Designing a minibinder against the DNA polymerase V autoproteolytic subunit

A tryptophan, with its broad double ring, stood out on one strand of the target, the autoproteolytic subunit of translesion error-prone DNA polymerase V. A 78-residue minibinder lay across it, and each mutant of that binder was compared with the best design so far, called the parent. All structures and binding outcomes here were computed predictions, and none was measured in an experiment.

Target sequence: MIPLFMNTIKAGFPSPATDYIESDLDFNKYLVHNKAATYAVRAQGDSMINAGILPGDIMIIDRSITPKSNDIIIASLDKEFTVKRFIKKGNDFFLYPENPNYPIIDITTSDDFIIWGVVTFTIHNFRGDK

Starting binder: MTEELREFIEEAQDLDLEEAVEEFEELAEELEIEIEKQEFPDGAIQYQVTKDGESALAMFASRNGKNFIMLIPPEVNI

Backbone model:
Amino acid sequence: MIPLFMNTIKAGFPSPATDYIESDLDFNKYLVHNKAATYAVRAQGDSMINAGILPGDIMIIDRSITPKSNDIIIASLDKEFTVKRFIKKGNDFFLYPENPNYPIIDITTSDDFIIWGVVTFTIHNFRGDK
Amino acid sequence: MTEELREFIEEAQDLDLEEAVEEFEELAEELEIEIEKQEFPDGAIQYQVTKDGESALAMFASRNGKNFIMLIPPEVNI
């Protein structure tokens, strides 16, 4: 548990002696809603950089979440893993990169496509040591 | 460990899913690999695999009668 301090600008903030609200942050509770269905994988590459997933980030993936349109997912396509934004348009399904240098992929009729979970968080280490 | 598991993954694609799971568990016993199994409501099966301080995640699923048996690496090219 570590303290989480909040901005005092929000309406209804107590105590004129402080500019923020302290609460407790438990990273396991914050990042993990279903422990048995949650795992972590490092990202390599930059196809999702405009969604805030940077090379070297740890992605938290939750298999208990039913994927919906606009979710970021980890999937296998043609026996290779990928992480993309899942987009449903009517009866059609697409994988959108969050980088204009990468193509949109139409997966509507793919028979070699499995979603392995929804990416719920990314963790970036600015100092780079592990 | 990754070599034996990779060879299994390639060969197991042709088994039905229950056979693949059974053969994987037998292989893990033979190789003294620690496994922790998790089953999901959609029929997917996950194994957390540990040997000699190395960990991996093995995933077994079926879609449209086709098996998807994958070893998830610690780093994924996105």

In the starting model, binder Met59, Ala61, Phe68 and Met70 gathered around that tryptophan, target Trp116. The binder's tail made backbone hydrogen bonds with target Arg42 and Gln44.

The first mutant, p.Phe68Tyr, altered a fourth-strand ring that rested against target Asp112, Ile114 and Trp116. The prediction was no real change in binding, so the parent stayed. Tyrosine kept those contacts and added a hydrogen bond to the target's Asp111 backbone, which perhaps only repaid the cost of shedding water.

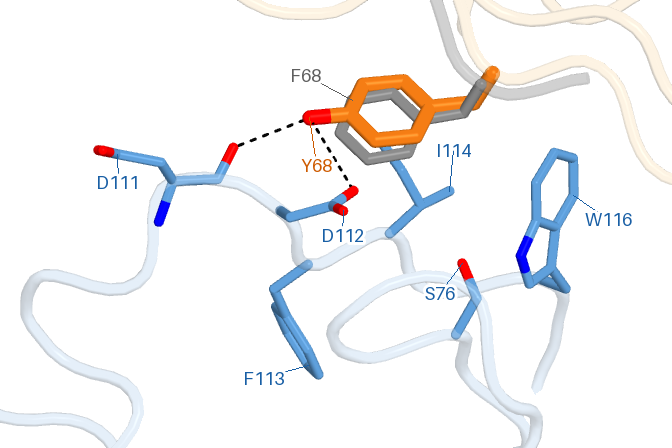
The p.Phe68Tyr site, with the old side chain gray, the new one orange, and target residues including Asp111, Asp112, Ile114 and Trp116 blue. The close-ups each come from a single predicted structure, whose polar contacts are dashed; a bond that most other predictions lack is treated as absent in the text.

In p.Gln46Phe, the outgoing second-strand glutamine only grazed target Ala36 and Arg63. Predicted engagement intensified, and this mutant became the parent. The ring settled against target Tyr39, Arg63 and Trp116, probably covering an aromatic patch that the polar amide had left open.

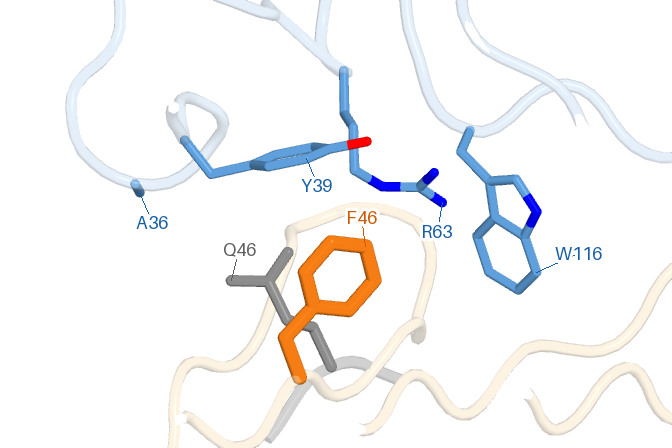
The p.Gln46Phe site with target Ala36, Tyr39, Arg63 and Trp116.

Next, p.Phe46Gln/p.Arg63Ser/p.Pro74Gly replaced that ring and two other residues. The binder's own Arg63 had touched target Ile114 and hydrogen-bonded to the Phe113 backbone, while binder Pro74 shared a backbone bond with target Arg42. The combination was computed to be unfavorable. Glycine kept the backbone bond, but glutamine and serine hardly reached the target. Losing the ring plausibly contributed, though the mutations were not separated here.

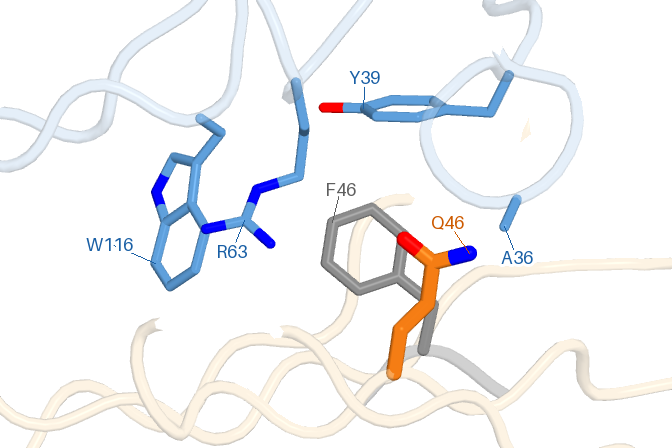
The p.Phe46Gln site with target Ala36, Tyr39, Arg63 and Trp116.

The mutation p.Phe46Tyr added a hydroxyl to the ring lying among target Tyr39, Arg63 and Trp116. Modelled binding was diminished by it. Tyrosine kept those neighbors and hydrogen-bonded to target Arg63, but binder Phe40 lost touch with target Tyr39. Accommodating the hydroxyl may have disturbed the nearby packing.

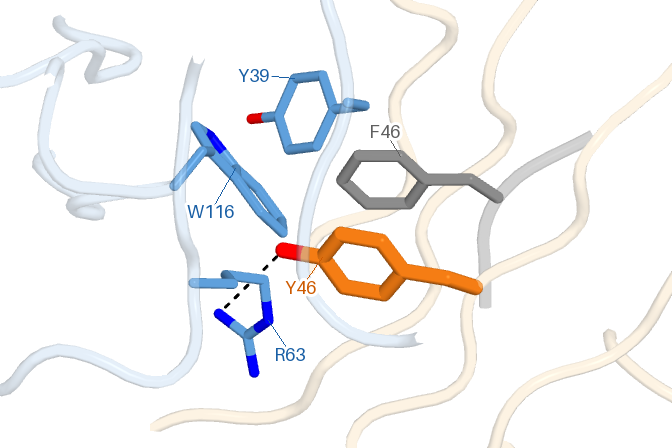
The p.Phe46Tyr site with target Tyr39, Arg63 and Trp116.

In p.Phe40Met/p.Phe46Gln/p.Val76Ile, the same ring changed along with first-strand Phe40, which met target Ala36, Ala37, Tyr39 and Arg63, and the tail's Val76, which met target Val41, Ile74 and Phe81. Predicted affinity went down. Isoleucine additionally reached target Met59, but neither the new methionine nor the glutamine touched target Tyr39. The lost aromatic packing may have outweighed any gain at the tail.

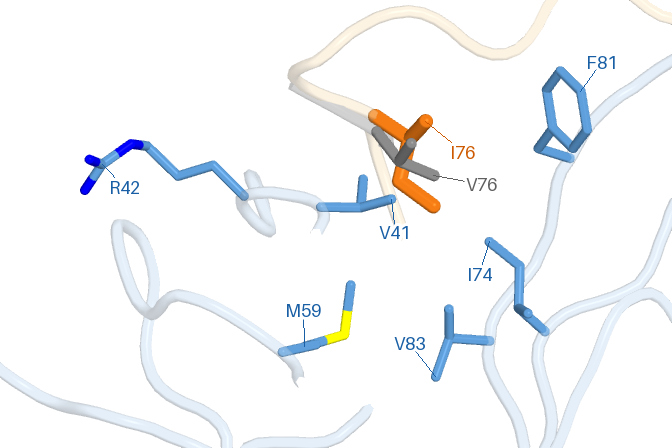
The p.Val76Ile site with target Val41, Met59, Ile74 and Phe81.

The mutant p.Asp42Thr/p.Ala44Asn/p.Lys66Gly changed a loop aspartate salt-bridged to target Arg63, an alanine that skimmed the same arginine, and a lysine bonded to target Asp112 and the Asp111 backbone. Computed engagement was greatly reduced relative to the parent. The binder could not be placed reliably, so its new contacts were unknown. Removing charge pairs could have been responsible, as could loosening a strand with glycine.

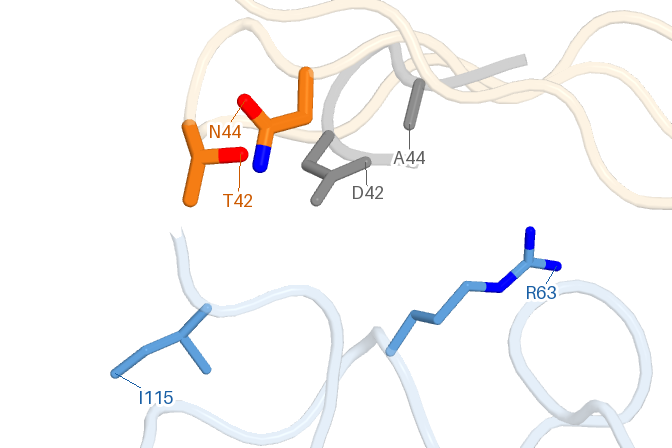
The p.Asp42Thr and p.Ala44Asn sites with target Arg63 and Ile115.

Out on the tail, p.Glu75Trp replaced a glutamate that leaned on target Arg42. The prediction called for enhanced binding, making this the new parent. Tryptophan spanned target Arg42 and Gln44, and its flat face likely gave those long side chains more surface to lie against.

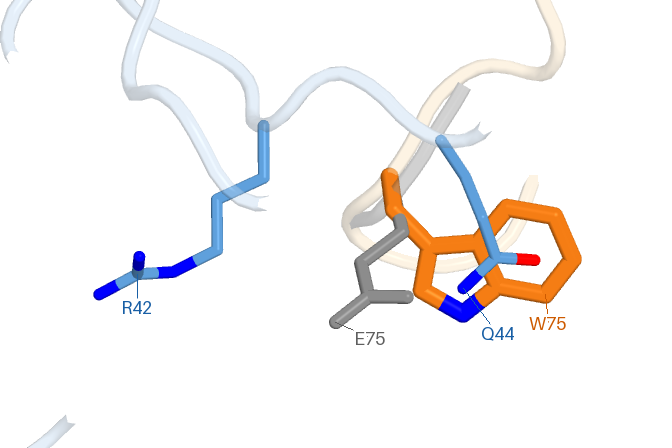
The p.Glu75Trp site with target Arg42 and Gln44.

The mutation p.Ile72Leu reshaped a fourth-strand residue in contact with target Phe81. Engagement was expected to strengthen, and the leucine was carried forward. It reached target Val41 as well as Phe81, while binder Gln13 gained a hydrogen bond to target Lys79. Branching farther from the backbone seemingly suited this hydrophobic patch.

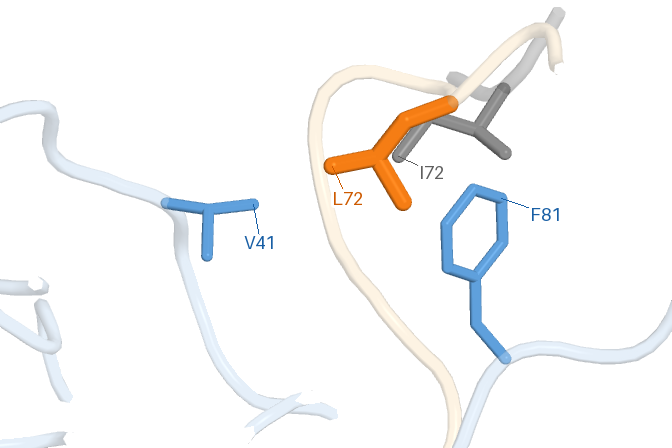
The p.Ile72Leu site with target Val41 and Phe81.

With p.Phe46Leu, an aliphatic side chain replaced the ring beside target Tyr39, Arg63 and Trp116. The swap was predicted to be strongly unfavorable. Leucine touched the same residues, and although hydrogen bonds to target Lys79 and Asp111 vanished elsewhere, the contacts did not readily explain so large a drop. A flat ring may have fitted these planar neighbors in a way leucine could not.

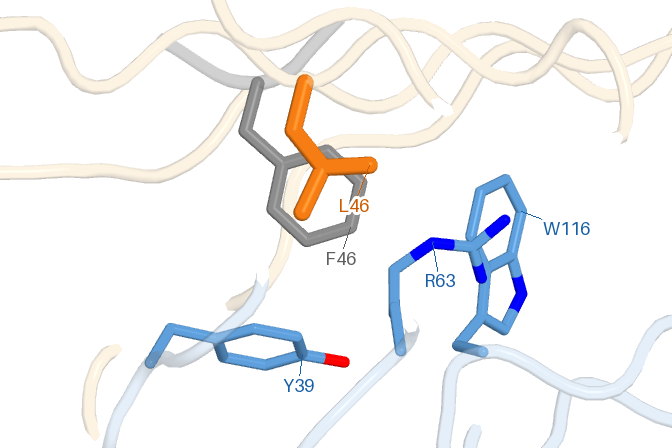
The p.Phe46Leu site with target Tyr39, Arg63 and Trp116.

On the first helix, p.Gln13Glu put a charge on a residue hydrogen-bonded to target Lys79. Modelled binding was essentially unaffected, and glutamine stayed. The hydrogen bond became a salt bridge, perhaps worth little extra where water competed for both charges.

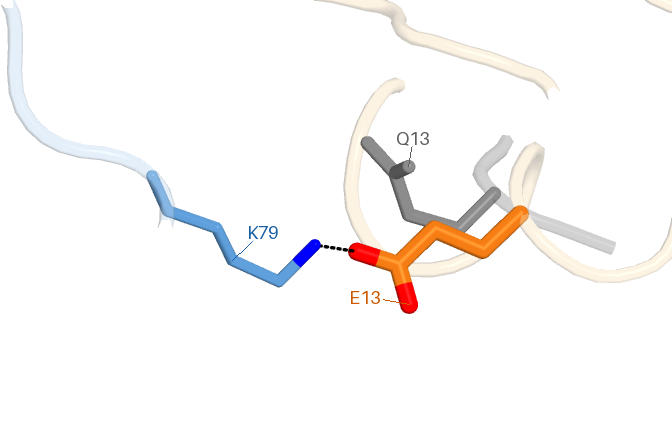
The p.Gln13Glu site with target Lys79.

The mutation p.Met70Gly removed a fourth-strand side chain nestled among target Ser76, Lys79, Phe81 and Trp116. Computed affinity fell. Glycine merely brushed target Phe81, and binder Gln13 lost its bond to target Lys79. In this parent, apparently nothing made up for the missing contacts.

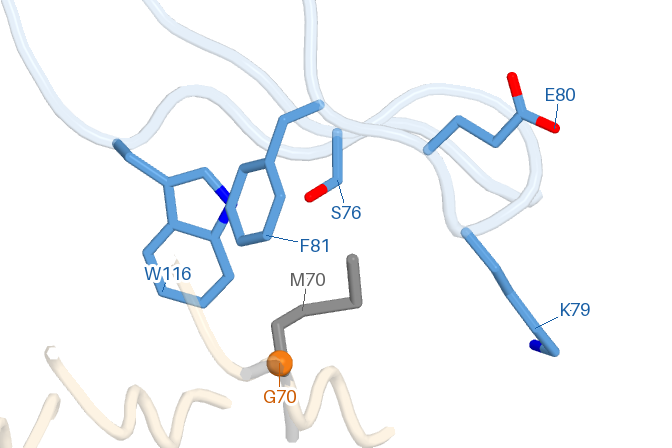
The p.Met70Gly site with target Ser76, Lys79, Phe81 and Trp116.

On the third strand, p.Arg63Ser shortened the binder arginine that met target Ile114 and bonded to the Phe113 backbone. Predicted engagement was comparable to that of the parent, which was retained. Serine still touched target Ile114 but lacked the hydrogen bond, suggesting that the bond contributed little.

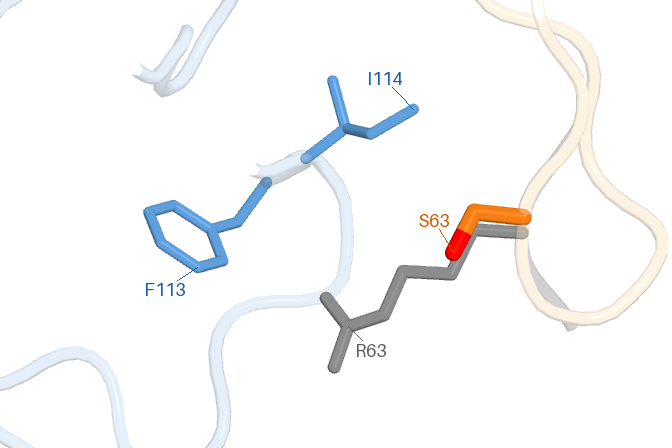
The binder's p.Arg63Ser site with target Phe113 and Ile114.

Then came p.Phe68Val/p.Leu71Met/p.Trp75Tyr. Binder Phe68 had covered target Asp112, Phe113, Ile114 and Trp116, Leu71 had grazed target Phe81, and Trp75 had lain over target Arg42 and Gln44. The prediction was reduced binding. Methionine and tyrosine kept their predecessors' contacts, whereas valine lost target Asp112 and Phe113. That made valine a suspect, though the smaller ring at position 75 could also have mattered.

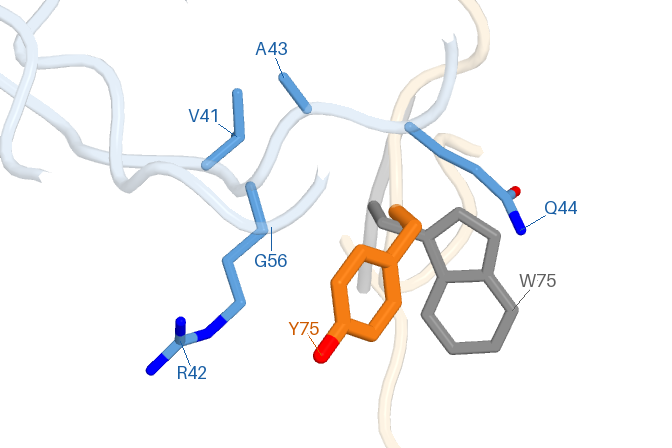
The p.Trp75Tyr site with target Val41, Arg42, Ala43 and Gln44.

The mutation p.Leu71Ala trimmed that fourth-strand leucine at the fringe of target Phe81. Modelled engagement remained steady, and the parent was kept. Alanine made equally faint contact, so this side chain probably did little at the interface.

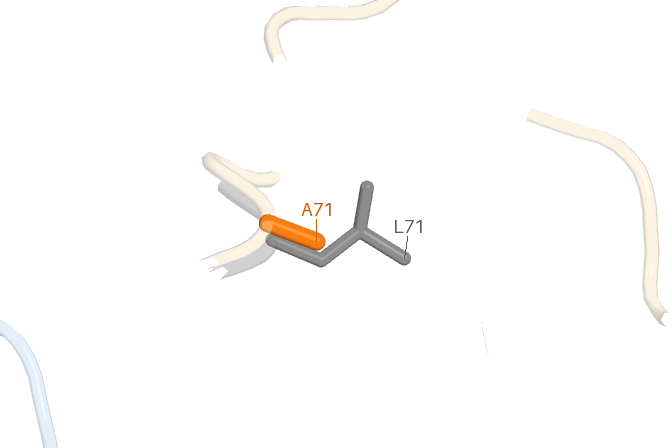
The p.Leu71Ala site, with no target residue close enough to draw.

In p.Ala44Pro, proline replaced the second-strand alanine that just reached target Arg63. The result was computed to be highly unfavorable. Proline skimmed target Ile114 instead, binder Asp42 lost its salt bridge to target Arg63, and binder Phe46 parted from target Tyr39. With its constrained backbone and no amide hydrogen, proline likely distorted the strand and shifted its neighbors.

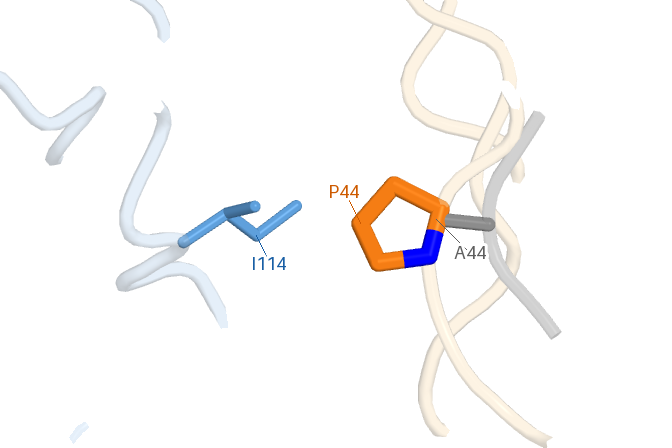
The p.Ala44Pro site with target Ile114, the old binder laid onto the new pose.

The mutant p.Gln38Phe/p.Asn67Thr/p.Met70Gly altered a glutamine bonded to the target's Ala36 backbone, an asparagine without lasting target contact, and the methionine among target Ser76, Lys79, Phe81 and Trp116. Predicted binding was enhanced, and all three mutations passed into the parent. Neither the new phenylalanine nor the threonine held a steady contact, and glycine only grazed the target, though binder Pro41 now met target Ala36 and binder Val76 met target Met59. The contacts left the gain largely unexplained. Since p.Met70Gly alone had fared worse, one or both companions presumably compensated, perhaps because phenylalanine and threonine suit strands.

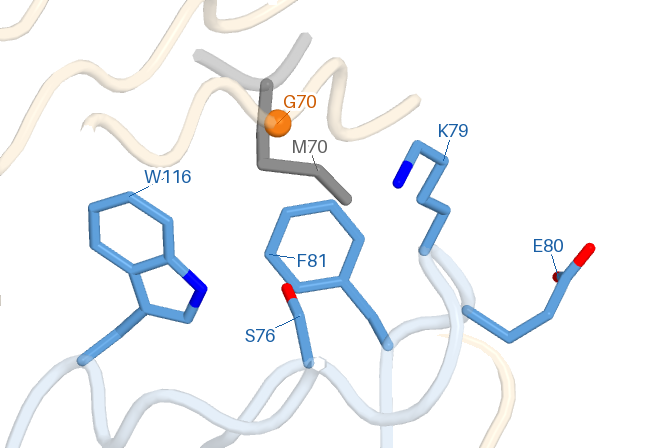
The p.Met70Gly site in the triple mutant, with target Ser76, Lys79, Phe81 and Trp116.

In p.Gln13Trp/p.Phe40Val/p.Gly70Phe, the changes fell on the glutamine bonded to target Lys79, the ring against target Ala37, Tyr39 and Arg63, and the glycine near target Phe81 and Trp116. Predicted affinity dropped sharply. Binder Phe70 recovered the old methionine's contacts, but Trp13 touched target Lys79 without a hydrogen bond, Val40 kept only target Arg63, and binder Phe68 left target Trp116. Both thinner packing at position 40 and crowding around the target's tryptophan were plausible causes.

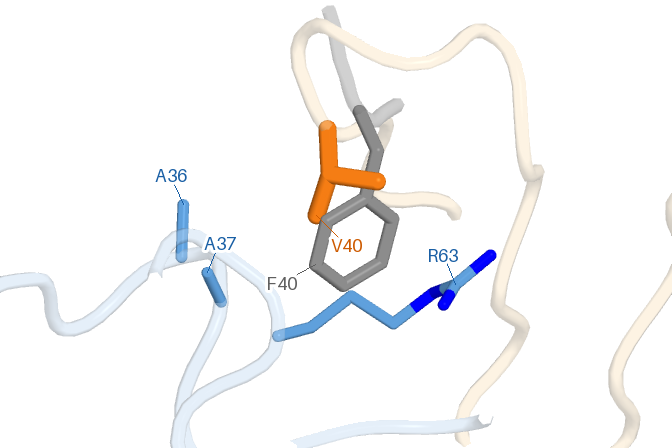
The p.Phe40Val site with target Ala36, Ala37 and Arg63, the old binder laid onto the new pose.

The best design overall was p.Gln38Phe/p.Gln46Phe/p.Asn67Thr/p.Met70Gly/p.Ile72Leu/p.Glu75Trp. Its interface was modelled with confidence, and it was predicted to bind far better than the starting binder.

Final sequence: MTEELREFIEEAQDLDLEEAVEEFEELAEELEIEIEKFEFPDGAIFYQVTKDGESALAMFASRNGKTFIGLLPPWVNI

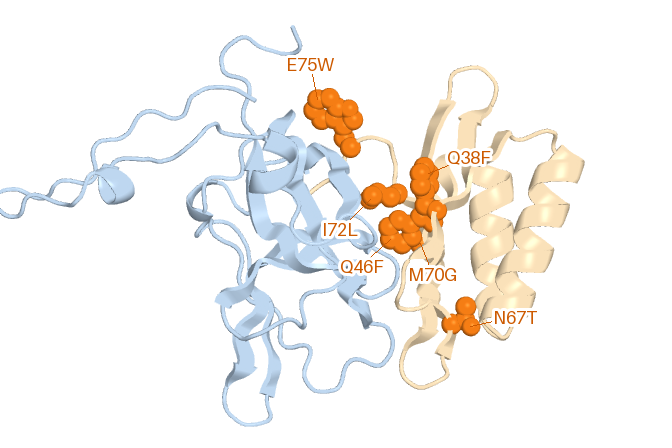
The whole final complex, with the target pale blue, the binder pale orange, and side chains that differ from the start as orange spheres.

The predictions favored a binder with phenylalanine at position 46 against target Tyr39 and Trp116, leucine at 72 against target Val41 and Phe81, and tryptophan at 75 over target Arg42 and Gln44. The favored design also kept rings at 40 and 68, an aspartate at 42 facing target Arg63, and a backbone-bonded tail with hydrophobic Val76 and Ile78, although their individual contributions were not isolated. The single mutations at binder positions 13, 63 and 71 made little difference, as did a hydroxyl at 68.

The predictions argued against glutamine, tyrosine or leucine at 46, proline at 44, and the combinations that removed the ring at 40 or 68 or the charges at 42 and 66. Glycine at 70 was favored only in company with the mutations at 38 and 67. On the whole, the modelled target rewarded well-shaped aromatic and hydrophobic side chains more than an added hydrogen bond or charge.